Editing a nanobody against a Bacillus DUF2513 protein

The target was a DUF2513 domain-containing protein from Bacillus.

Target sequence: MKRDMEFIRELLLKIEEKESRFDYVATDSKTEYHLDLMIEASLIKAEKTHYMDNTINFDIVGMTWAGHDFLDAARNDKVWGKAEETAESKGMDLRSLPIEIVKDLLVESAKALIGF

Starting nanobody, numbered sequentially along the chain: DVQLVESGGGLVQPGGSLRLSCAASGDISGIYRMGWYRQAPGKQRELVATIDTEGRKNYADSVKGRFTISRDNAKNTVYLQMNSLRPEDTAVYYCNALKRVFEGLVLGYWGQGTLVTVSS

A model of the two together, with the target as the first chain:
């Protein structure tokens, strides 16, 4: 299954909206896969439980410092959209780039939109 | 937010019956499944029964034929009728509700639990 950085962005936004430790259930393999990657990459702190009914529970303590850093760079829709356009103009898909490259492109896109 | 309030737990003899209730309140739009889990001391929390918005039910093998889940939509309440209770049914029973938040991701709400003790 292919990593999707836009999907990770959306998951982080939803986790942030809750503002506290909470139980989440992944209902498909794409969501489970990305939550597993987010734990491995230390973007969130969570405990995973696989119940006997195949329910996959993530007790998400919250976002880490690194998770917040990524999301703060990525949250603005206009900045994200500009970064996507720039990546596409170079024949690349922003959603599949390494996270540090995505962050750099978001910073450059924000500067371009503000007029720096 | 969603609040879940359980009731109906207690002490009962083997072979007896209890009816648990779980009332949901608050921002309950988007709840698509409710159910019951249980946790005995020193054991992992396990599924007991679920019911979805279409009335489809699912039961753990250990309770099939003895437990029945039902829902009263007007009261936003689910019930667990527990018959032929055995000492191994002793546990804290938790109400659970799943609320859709995002494609592939749902919020799991839990009640505080109600104790069921099956003992002579």
């Amino acid at each position: 299954m292919k990593r999707d950085m836009e999907f990770i962005r959306e998951l982080l936004l939803k986790i942030e909206e809750k503002e506290s430790r909470f139980d989440y259930v992944a209902t498909d393999s794409k969501t489970e896969y990305h939550l597993d990657l987010m734990i491995e990459a230390s973007l969130i702190k969570a405990e995973k439980t696989h119940y006997m009914d195949n329910t996959i529970n993530f007790d998400i303590v919250g976002m880490t410092w690194a998770g917040h850093d990524f999301l703060d760079a990525a949250r603005n829709d206009k900045v994200w959209g500009k970064a996507e356009e720039t990546a596409e103009s170079k024949g690349m898909d922003l959603r599949s780039l390494p996270i540090e490259i995505v962050k750099d492109l978001l910073v450059e896109s924000a500067k371009a939109l503000i007029g720096f | 937010d969603v609040q879940l309030v359980e009731s109906g737990g207690g002490l009962v003899q083997p072979g007896g019956s209890l009816r648990l209730s779980c009332a949901a309140s608050g921002d309950i739009s988007g709840i698509y499944r409710m159910g019951w889990y249980r946790q005995a001391p020193g054991k992992q929390r396990e599924l007991v029964a679920t019911i979805d918005t279409e009335g489809r039910k699912n039961y753990a093998d250990s309770v099939k034929g003895r437990f029945t889940i039902s829902r009263d939509n007007a009261k936003n309440t689910v019930y667990l009728q527990m018959n032929s209770l055995r000492p191994e049914d002793t546990a804290v029973y938790y109400c659970n509700a799943l609320k859709r938040v995002f494609e592939g991701l749902v919020l799991g709400y839990w009640g505080q639990g109600t104790l069921v003790t099956v003992s002579s």

All structures and binding outcomes here were computed, not measured.

The first step was Phe102→Ser, in the binder's CDR3 loop, and with it the target was predicted to be held far more weakly. The phenylalanine ring had rested against Phe7, Glu10, Leu11 and Lys14 on a target helix, whereas the serine variant could not be placed reliably. A small, polar side chain probably left that partly hydrophobic patch uncovered.

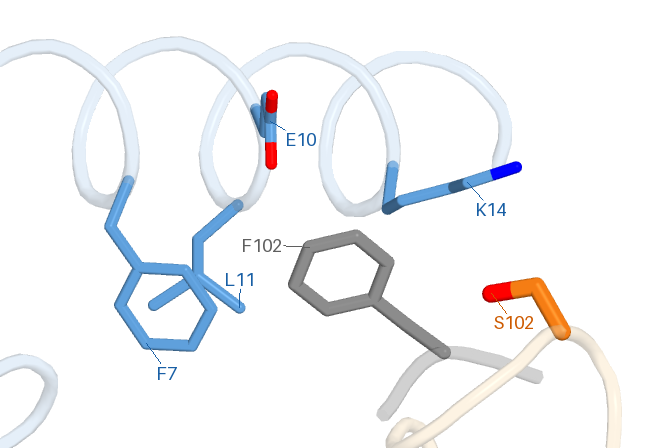
Phe102→Ser, with the old side chain gray, the new one orange, and target Phe7, Glu10, Leu11 and Lys14 blue. Only one of the repeated predictions is pictured each time, with dashes for its possible hydrogen bonds; only those that persist from model to model count as bonds in the text.

The Leu107→Phe form of the binder was predicted to grip far less tightly than the starting design. Further along CDR3, the leucine had nestled among target Lys18, Phe22 and Tyr24. No dependable complex emerged with phenylalanine, suggesting that shape mattered here as well as hydrophobicity.

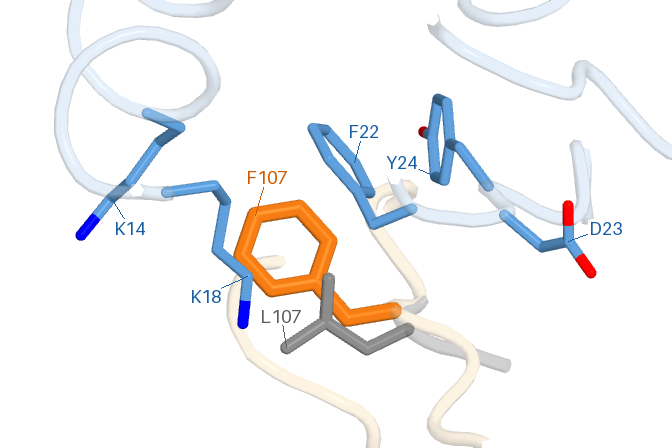
Leu107→Phe beside target Lys18, Phe22 and Tyr24.

For Phe102→Ile/Leu105→Ile, computed affinity declined steeply, and the starting design stayed. Binder Phe102 had covered the helix and Leu105 had lain against target Tyr24 and Thr31, but the variant's position was uncertain. Isoleucine branches close to the backbone and may have fitted either site poorly.

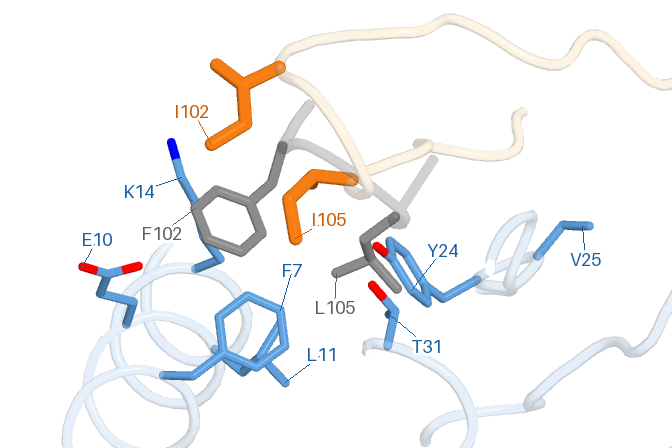
Phe102→Ile/Leu105→Ile near target Phe7, Leu11, Tyr24 and Thr31.

The next step examined Phe102→Leu, and predicted binding was about level with the starting design, which was retained. Leucine only grazed target Glu10, Leu11 and Lys14 and no longer reached Phe7. A new contact between binder Trp110 and target Tyr51 may have offset the looser fit.

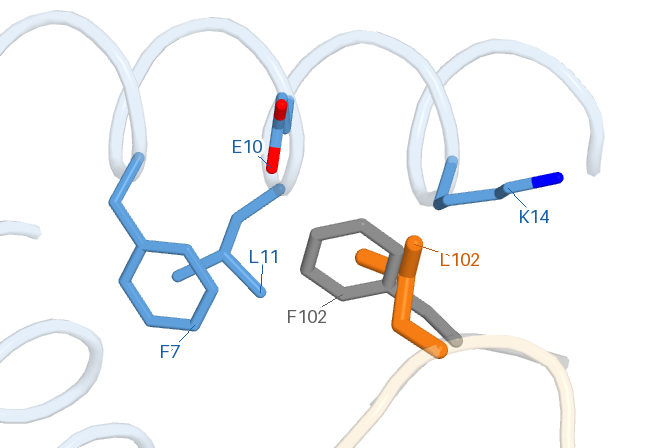
Phe102→Leu with target Phe7, Glu10, Leu11 and Lys14.

With Lys57→Thr/Phe102→Met, the target was expected to be held more tightly, and both edits were carried forward. Methionine met target Phe7, Glu10, Leu11 and Lys14 as the ring had, and its flexible chain perhaps followed the helix surface more closely. Binder position 57, in CDR2, made no lasting contact before or after, but the gain cannot be assigned to either edit alone.

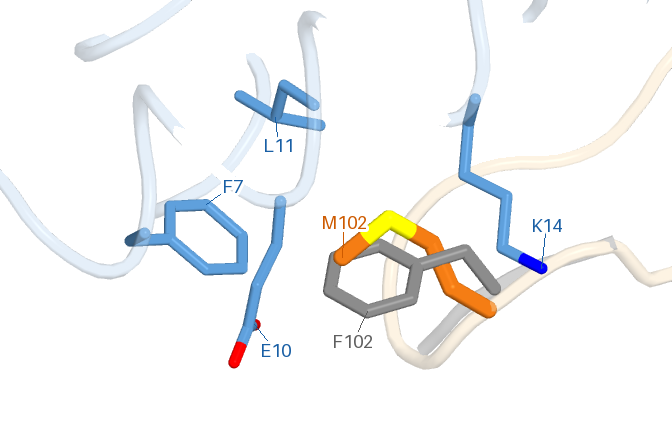
Phe102→Met with target Phe7, Glu10, Leu11 and Lys14.

The Leu98→Phe/Gly104→Arg form had a far weaker modelled grip than the best design so far. In CDR3, Leu98 had just brushed target Val25, while the Gly104 backbone had hydrogen-bonded to target Thr27 and Thr31. The variant found no convincing placement. Arginine may have disturbed that close backbone approach, though the added ring could also have contributed.

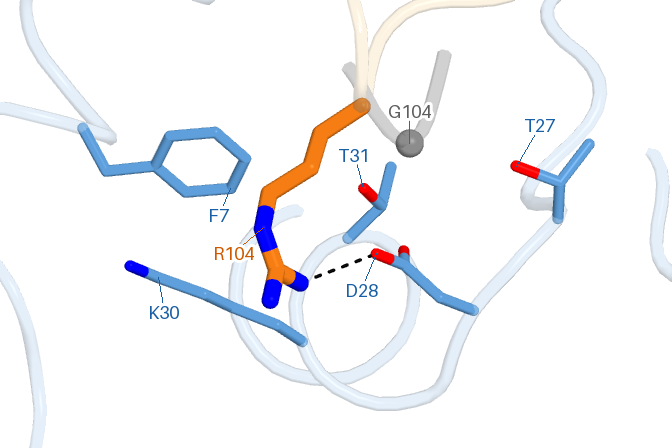
Gly104→Arg near target Thr27, Asp28, Lys30 and Thr31.

For Gly104→Gln alone, predicted affinity fell sharply. The complex became too uncertain to tell whether the bonds to target Thr27 and Thr31 survived. Glycine can adopt backbone angles that are costly for other residues, and the loop may have depended on that freedom.

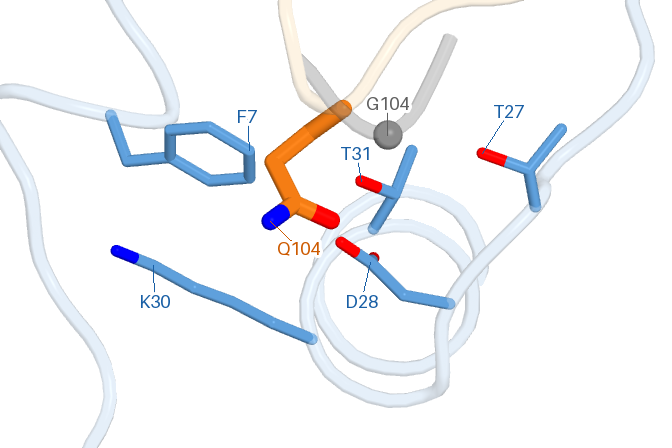
Gly104→Gln, laid onto the earlier design's pose, near target Thr27, Asp28 and Thr31.

Next came Gly104→Asn/Tyr109→Ile, and the result was a large computed loss. Binder Tyr109, in CDR3, had hydrogen-bonded to target Lys18 and leaned on Phe22, while the variant had no well-defined binding mode. An isoleucine side chain cannot make that bond, although losing the glycine might have been enough by itself.

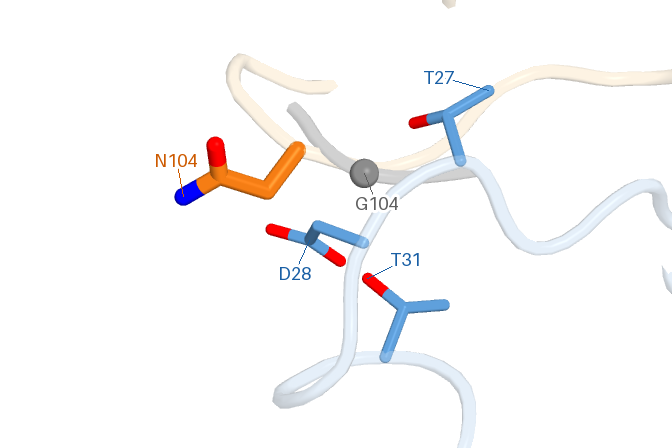
Gly104→Asn beside target Thr27, Asp28 and Thr31.

Had Leu98→Val/Leu105→Gly been adopted, the predicted hold on the target would have been much weaker. Glycine removed the side chain that had covered target Tyr24 and Thr31, and valine shortened one that had only skimmed Val25. No reliable arrangement remained. Lost hydrophobic contact at binder position 105 seemed the likelier cause, but the edits were not separated.

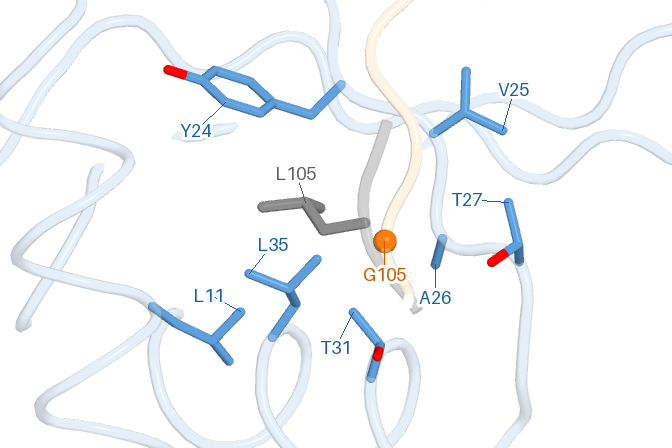
Leu105→Gly, superposed on the earlier design's pose, with target Tyr24, Thr31 and Leu35.

The Leu105→Ile/Val106→Ile form was computed to grip far less tightly. Next to Leu105 in CDR3, Val106 had paired its backbone with target Val25 and set its side chain against Val25 and Thr27. Both edits preserved hydrophobic character, yet the binder could no longer be positioned with confidence, which again suggested sensitivity to shape.

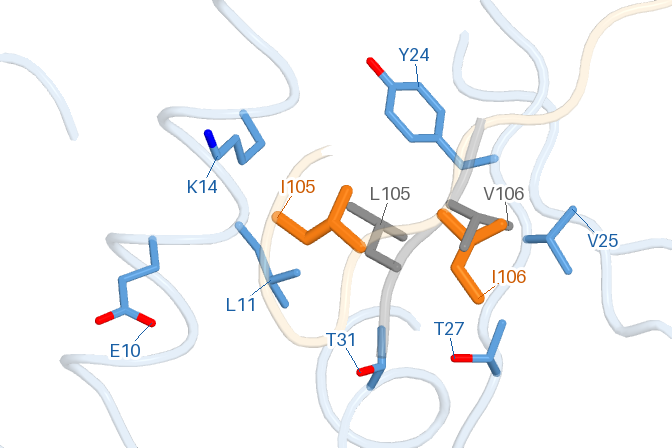
Leu105→Ile/Val106→Ile, laid onto the earlier design's pose, near target Tyr24, Val25, Thr27 and Thr31.

For Val106→Ile by itself, modelled affinity dropped steeply. One added methylene was enough to leave the complex ill defined, so the preceding loss need not have involved binder position 105. A larger hydrophobic group may have hindered backbone pairing with target Val25.

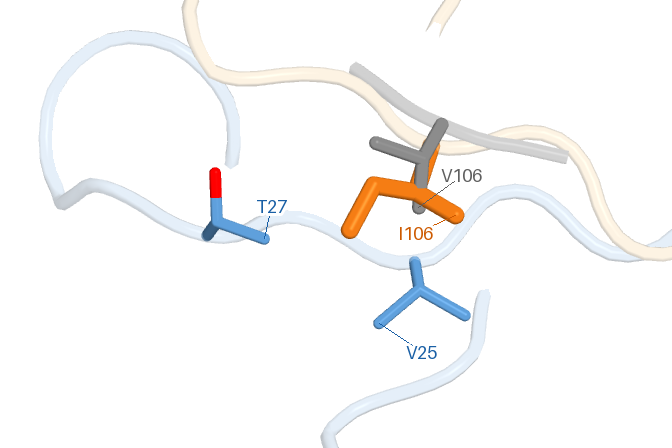
Val106→Ile beside target Val25 and Thr27.

Binding was then examined for Val106→Asp, and the result was a predicted gain, so the edit was kept. Aspartate preserved the backbone hydrogen bond to target Val25 but gave up valine's packing against Val25 and Thr27. These contacts do not explain the gain, though they suggest that the position served mainly through its backbone.

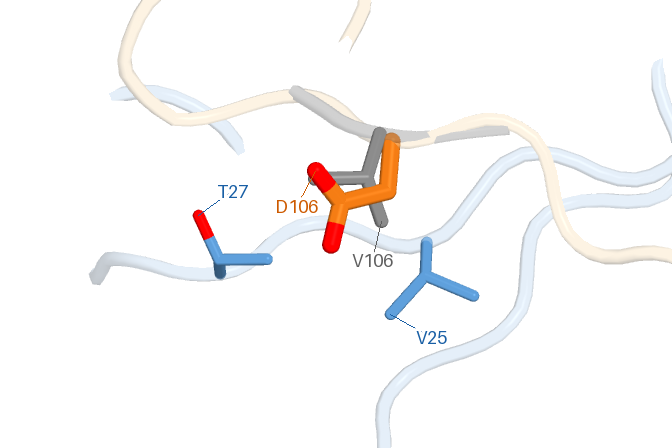
Val106→Asp beside target Val25 and Thr27.

With Leu107→Phe, now made on the design carrying Thr57, Met102 and Asp106, the target was predicted to be held more weakly. This time the ring settled against target Lys18, Phe22 and Tyr24, the same partners leucine had. Presumably a rigid, flat side chain matched that surface less well, and leucine stayed.

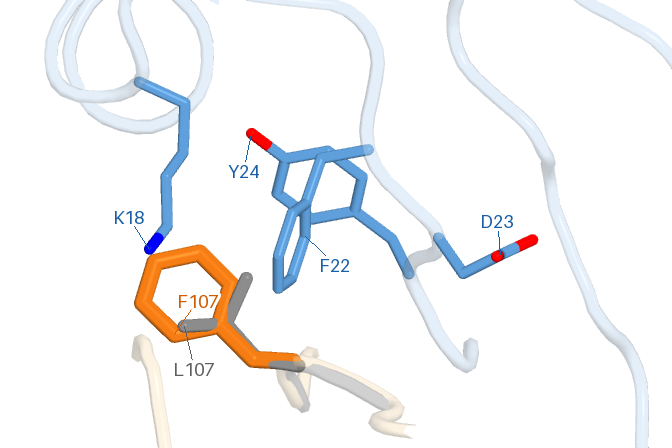
Leu107→Phe among target Lys18, Phe22, Asp23 and Tyr24.

The Gly104→Tyr/Gly108→Leu form was expected to grip much less tightly. Tyrosine kept the backbone bonds to target Thr27 and lay against Phe7 and Thr31, but the hydrogen bond to Thr31 was gone. Leucine, also in CDR3, kept glycine's backbone pairing with target Asp23 and added contact with Asp23, Val25 and Asn57.

Elsewhere, binder Arg33 gained a salt bridge to target Asp53, and binder Glu103 a backbone hydrogen bond to target Thr27. However, binder Met102 came away from target Phe7 and Glu10, and binder Asp1 lost its salt bridge to target Lys18. The added bulk may have made new contacts at the expense of more valuable ones.

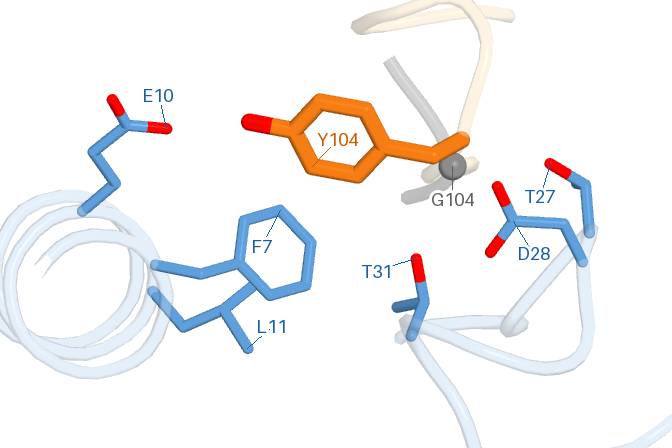
Gly104→Tyr with target Phe7, Glu10, Thr27 and Thr31.

For Gly104→Glu, predicted affinity declined heavily. Where glycine had bonded to target Thr27 and Thr31, no trustworthy interface was left to inspect. Repulsion from nearby target Asp28 was possible, but positive, neutral and negative replacements had all appeared in much weaker variants, making a need for glycine the simpler inference.

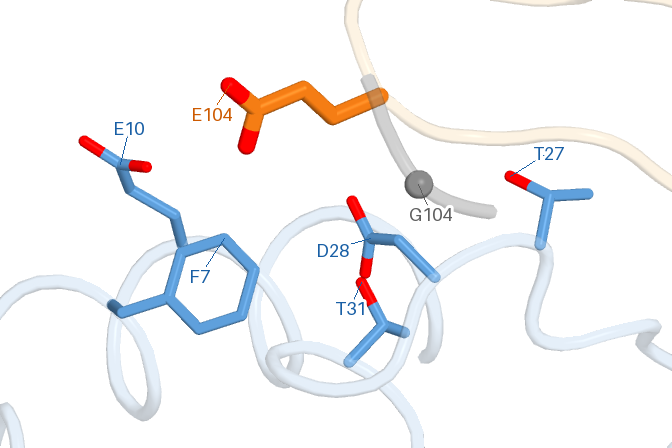
Gly104→Glu, superposed on the earlier design's pose, near target Thr27, Asp28 and Thr31.

The next step, Tyr32→Asn/Gly108→Ala, gave a computed gain over the best design so far, and both edits were kept. Alanine retained the backbone bond to target Asp23 and added packing against that residue, while asparagine, in CDR1, gave up tyrosine's faint contact with target Thr27. Binder Val101 gained a backbone hydrogen bond to target Lys14, and binder Trp110 left target Tyr51. A methyl group may have filled a small gap without crowding the loop, though neither edit was tried alone.

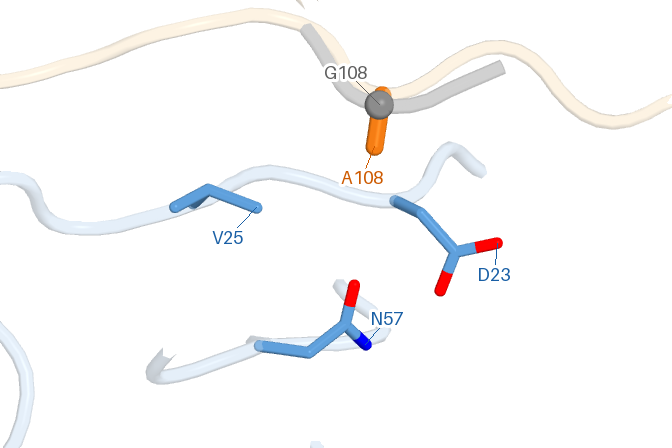
Gly108→Ala near target Asp23, Val25 and Asn57.

Had Asp106→Thr/Leu107→Ala been adopted, the modelled hold would have been weaker. Threonine kept the backbone bond to target Val25 but lacked a contact with Thr27 that aspartate had by then acquired. Alanine reached only target Phe22, losing Lys18 and Tyr24. Among smaller shifts, binder Tyr109 gained a hydrogen bond to target Lys18, while binder Val101 exchanged its bond to target Lys14 for packing. Shortening the leucine was a plausible cause, although threonine may have shared in the loss.

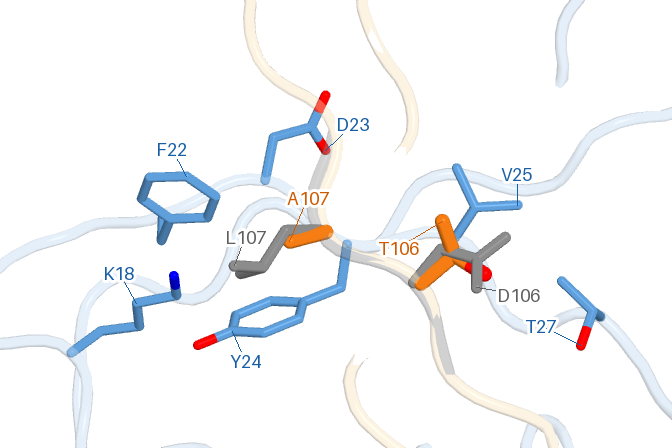
Asp106→Thr/Leu107→Ala with target Lys18, Phe22, Tyr24, Val25 and Thr27.

The Leu105→Asp form was predicted to grip far less tightly. Leucine had shielded target Tyr24 and Thr31, and with aspartate the binder had no clear position on the target. Burying a carboxylate there would probably strip away its water without supplying a compensating charge.

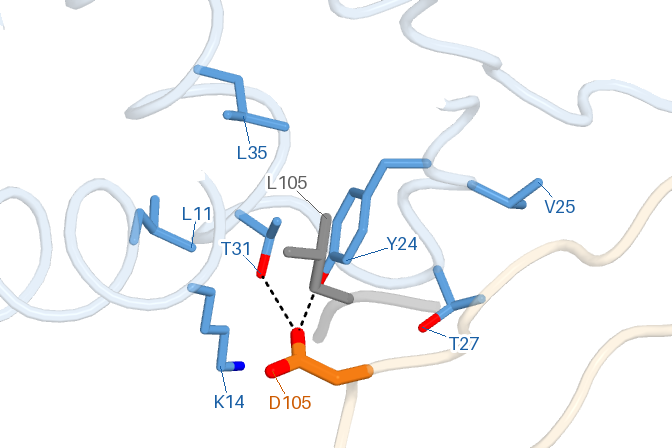
Leu105→Asp near target Leu11, Tyr24, Thr31 and Leu35.

The best design overall carried Tyr32→Asn/Lys57→Thr/Phe102→Met/Val106→Asp/Gly108→Ala. It was predicted to bind far better than the starting nanobody, with a confidently modelled interface.

Final sequence: DVQLVESGGGLVQPGGSLRLSCAASGDISGINRMGWYRQAPGKQRELVATIDTEGRTNYADSVKGRFTISRDNAKNTVYLQMNSLRPEDTAVYYCNALKRVMEGLDLAYWGQGTLVTVSS

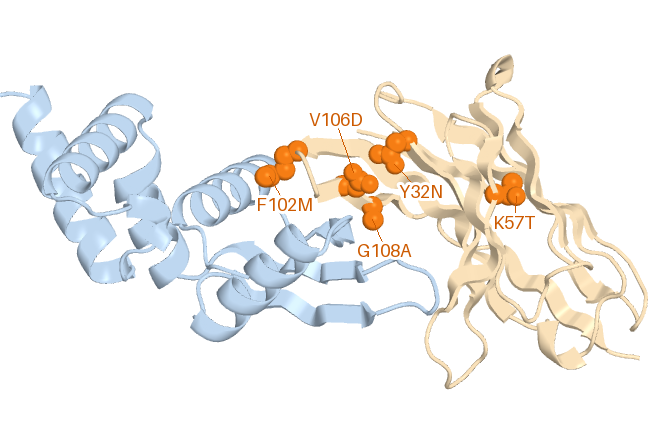
The whole final complex, with the target pale blue, the binder pale orange and the side chains that differ from the start as orange spheres.

The predictions favored a binder whose CDR3 backbone paired with target Thr27, Val25 and Asp23 through positions 104, 106 and 108. The preferred residues were glycine at 104, aspartate at 106 and a small side chain at 108, where alanine came through as part of a pair. The binder's hydrophobic side chains alternated with these: methionine at 102 against the target helix, with phenylalanine or leucine also workable, Leu105 against target Tyr24 and Thr31, and Leu107 among target Lys18, Phe22 and Tyr24. Around this core, binder Tyr109 rested on target Phe22, and binder Asp1 and Arg33 formed salt bridges with target Lys18 and Asp53, though none of these was probed alone.

The predictions disfavored replacing binder Gly104, or placing a small polar residue at 102, a negative charge at 105, isoleucine at 106 or phenylalanine at 107. Shortening either leucine and putting bulk at 108 also accompanied predicted losses, but only paired edits spoke to those.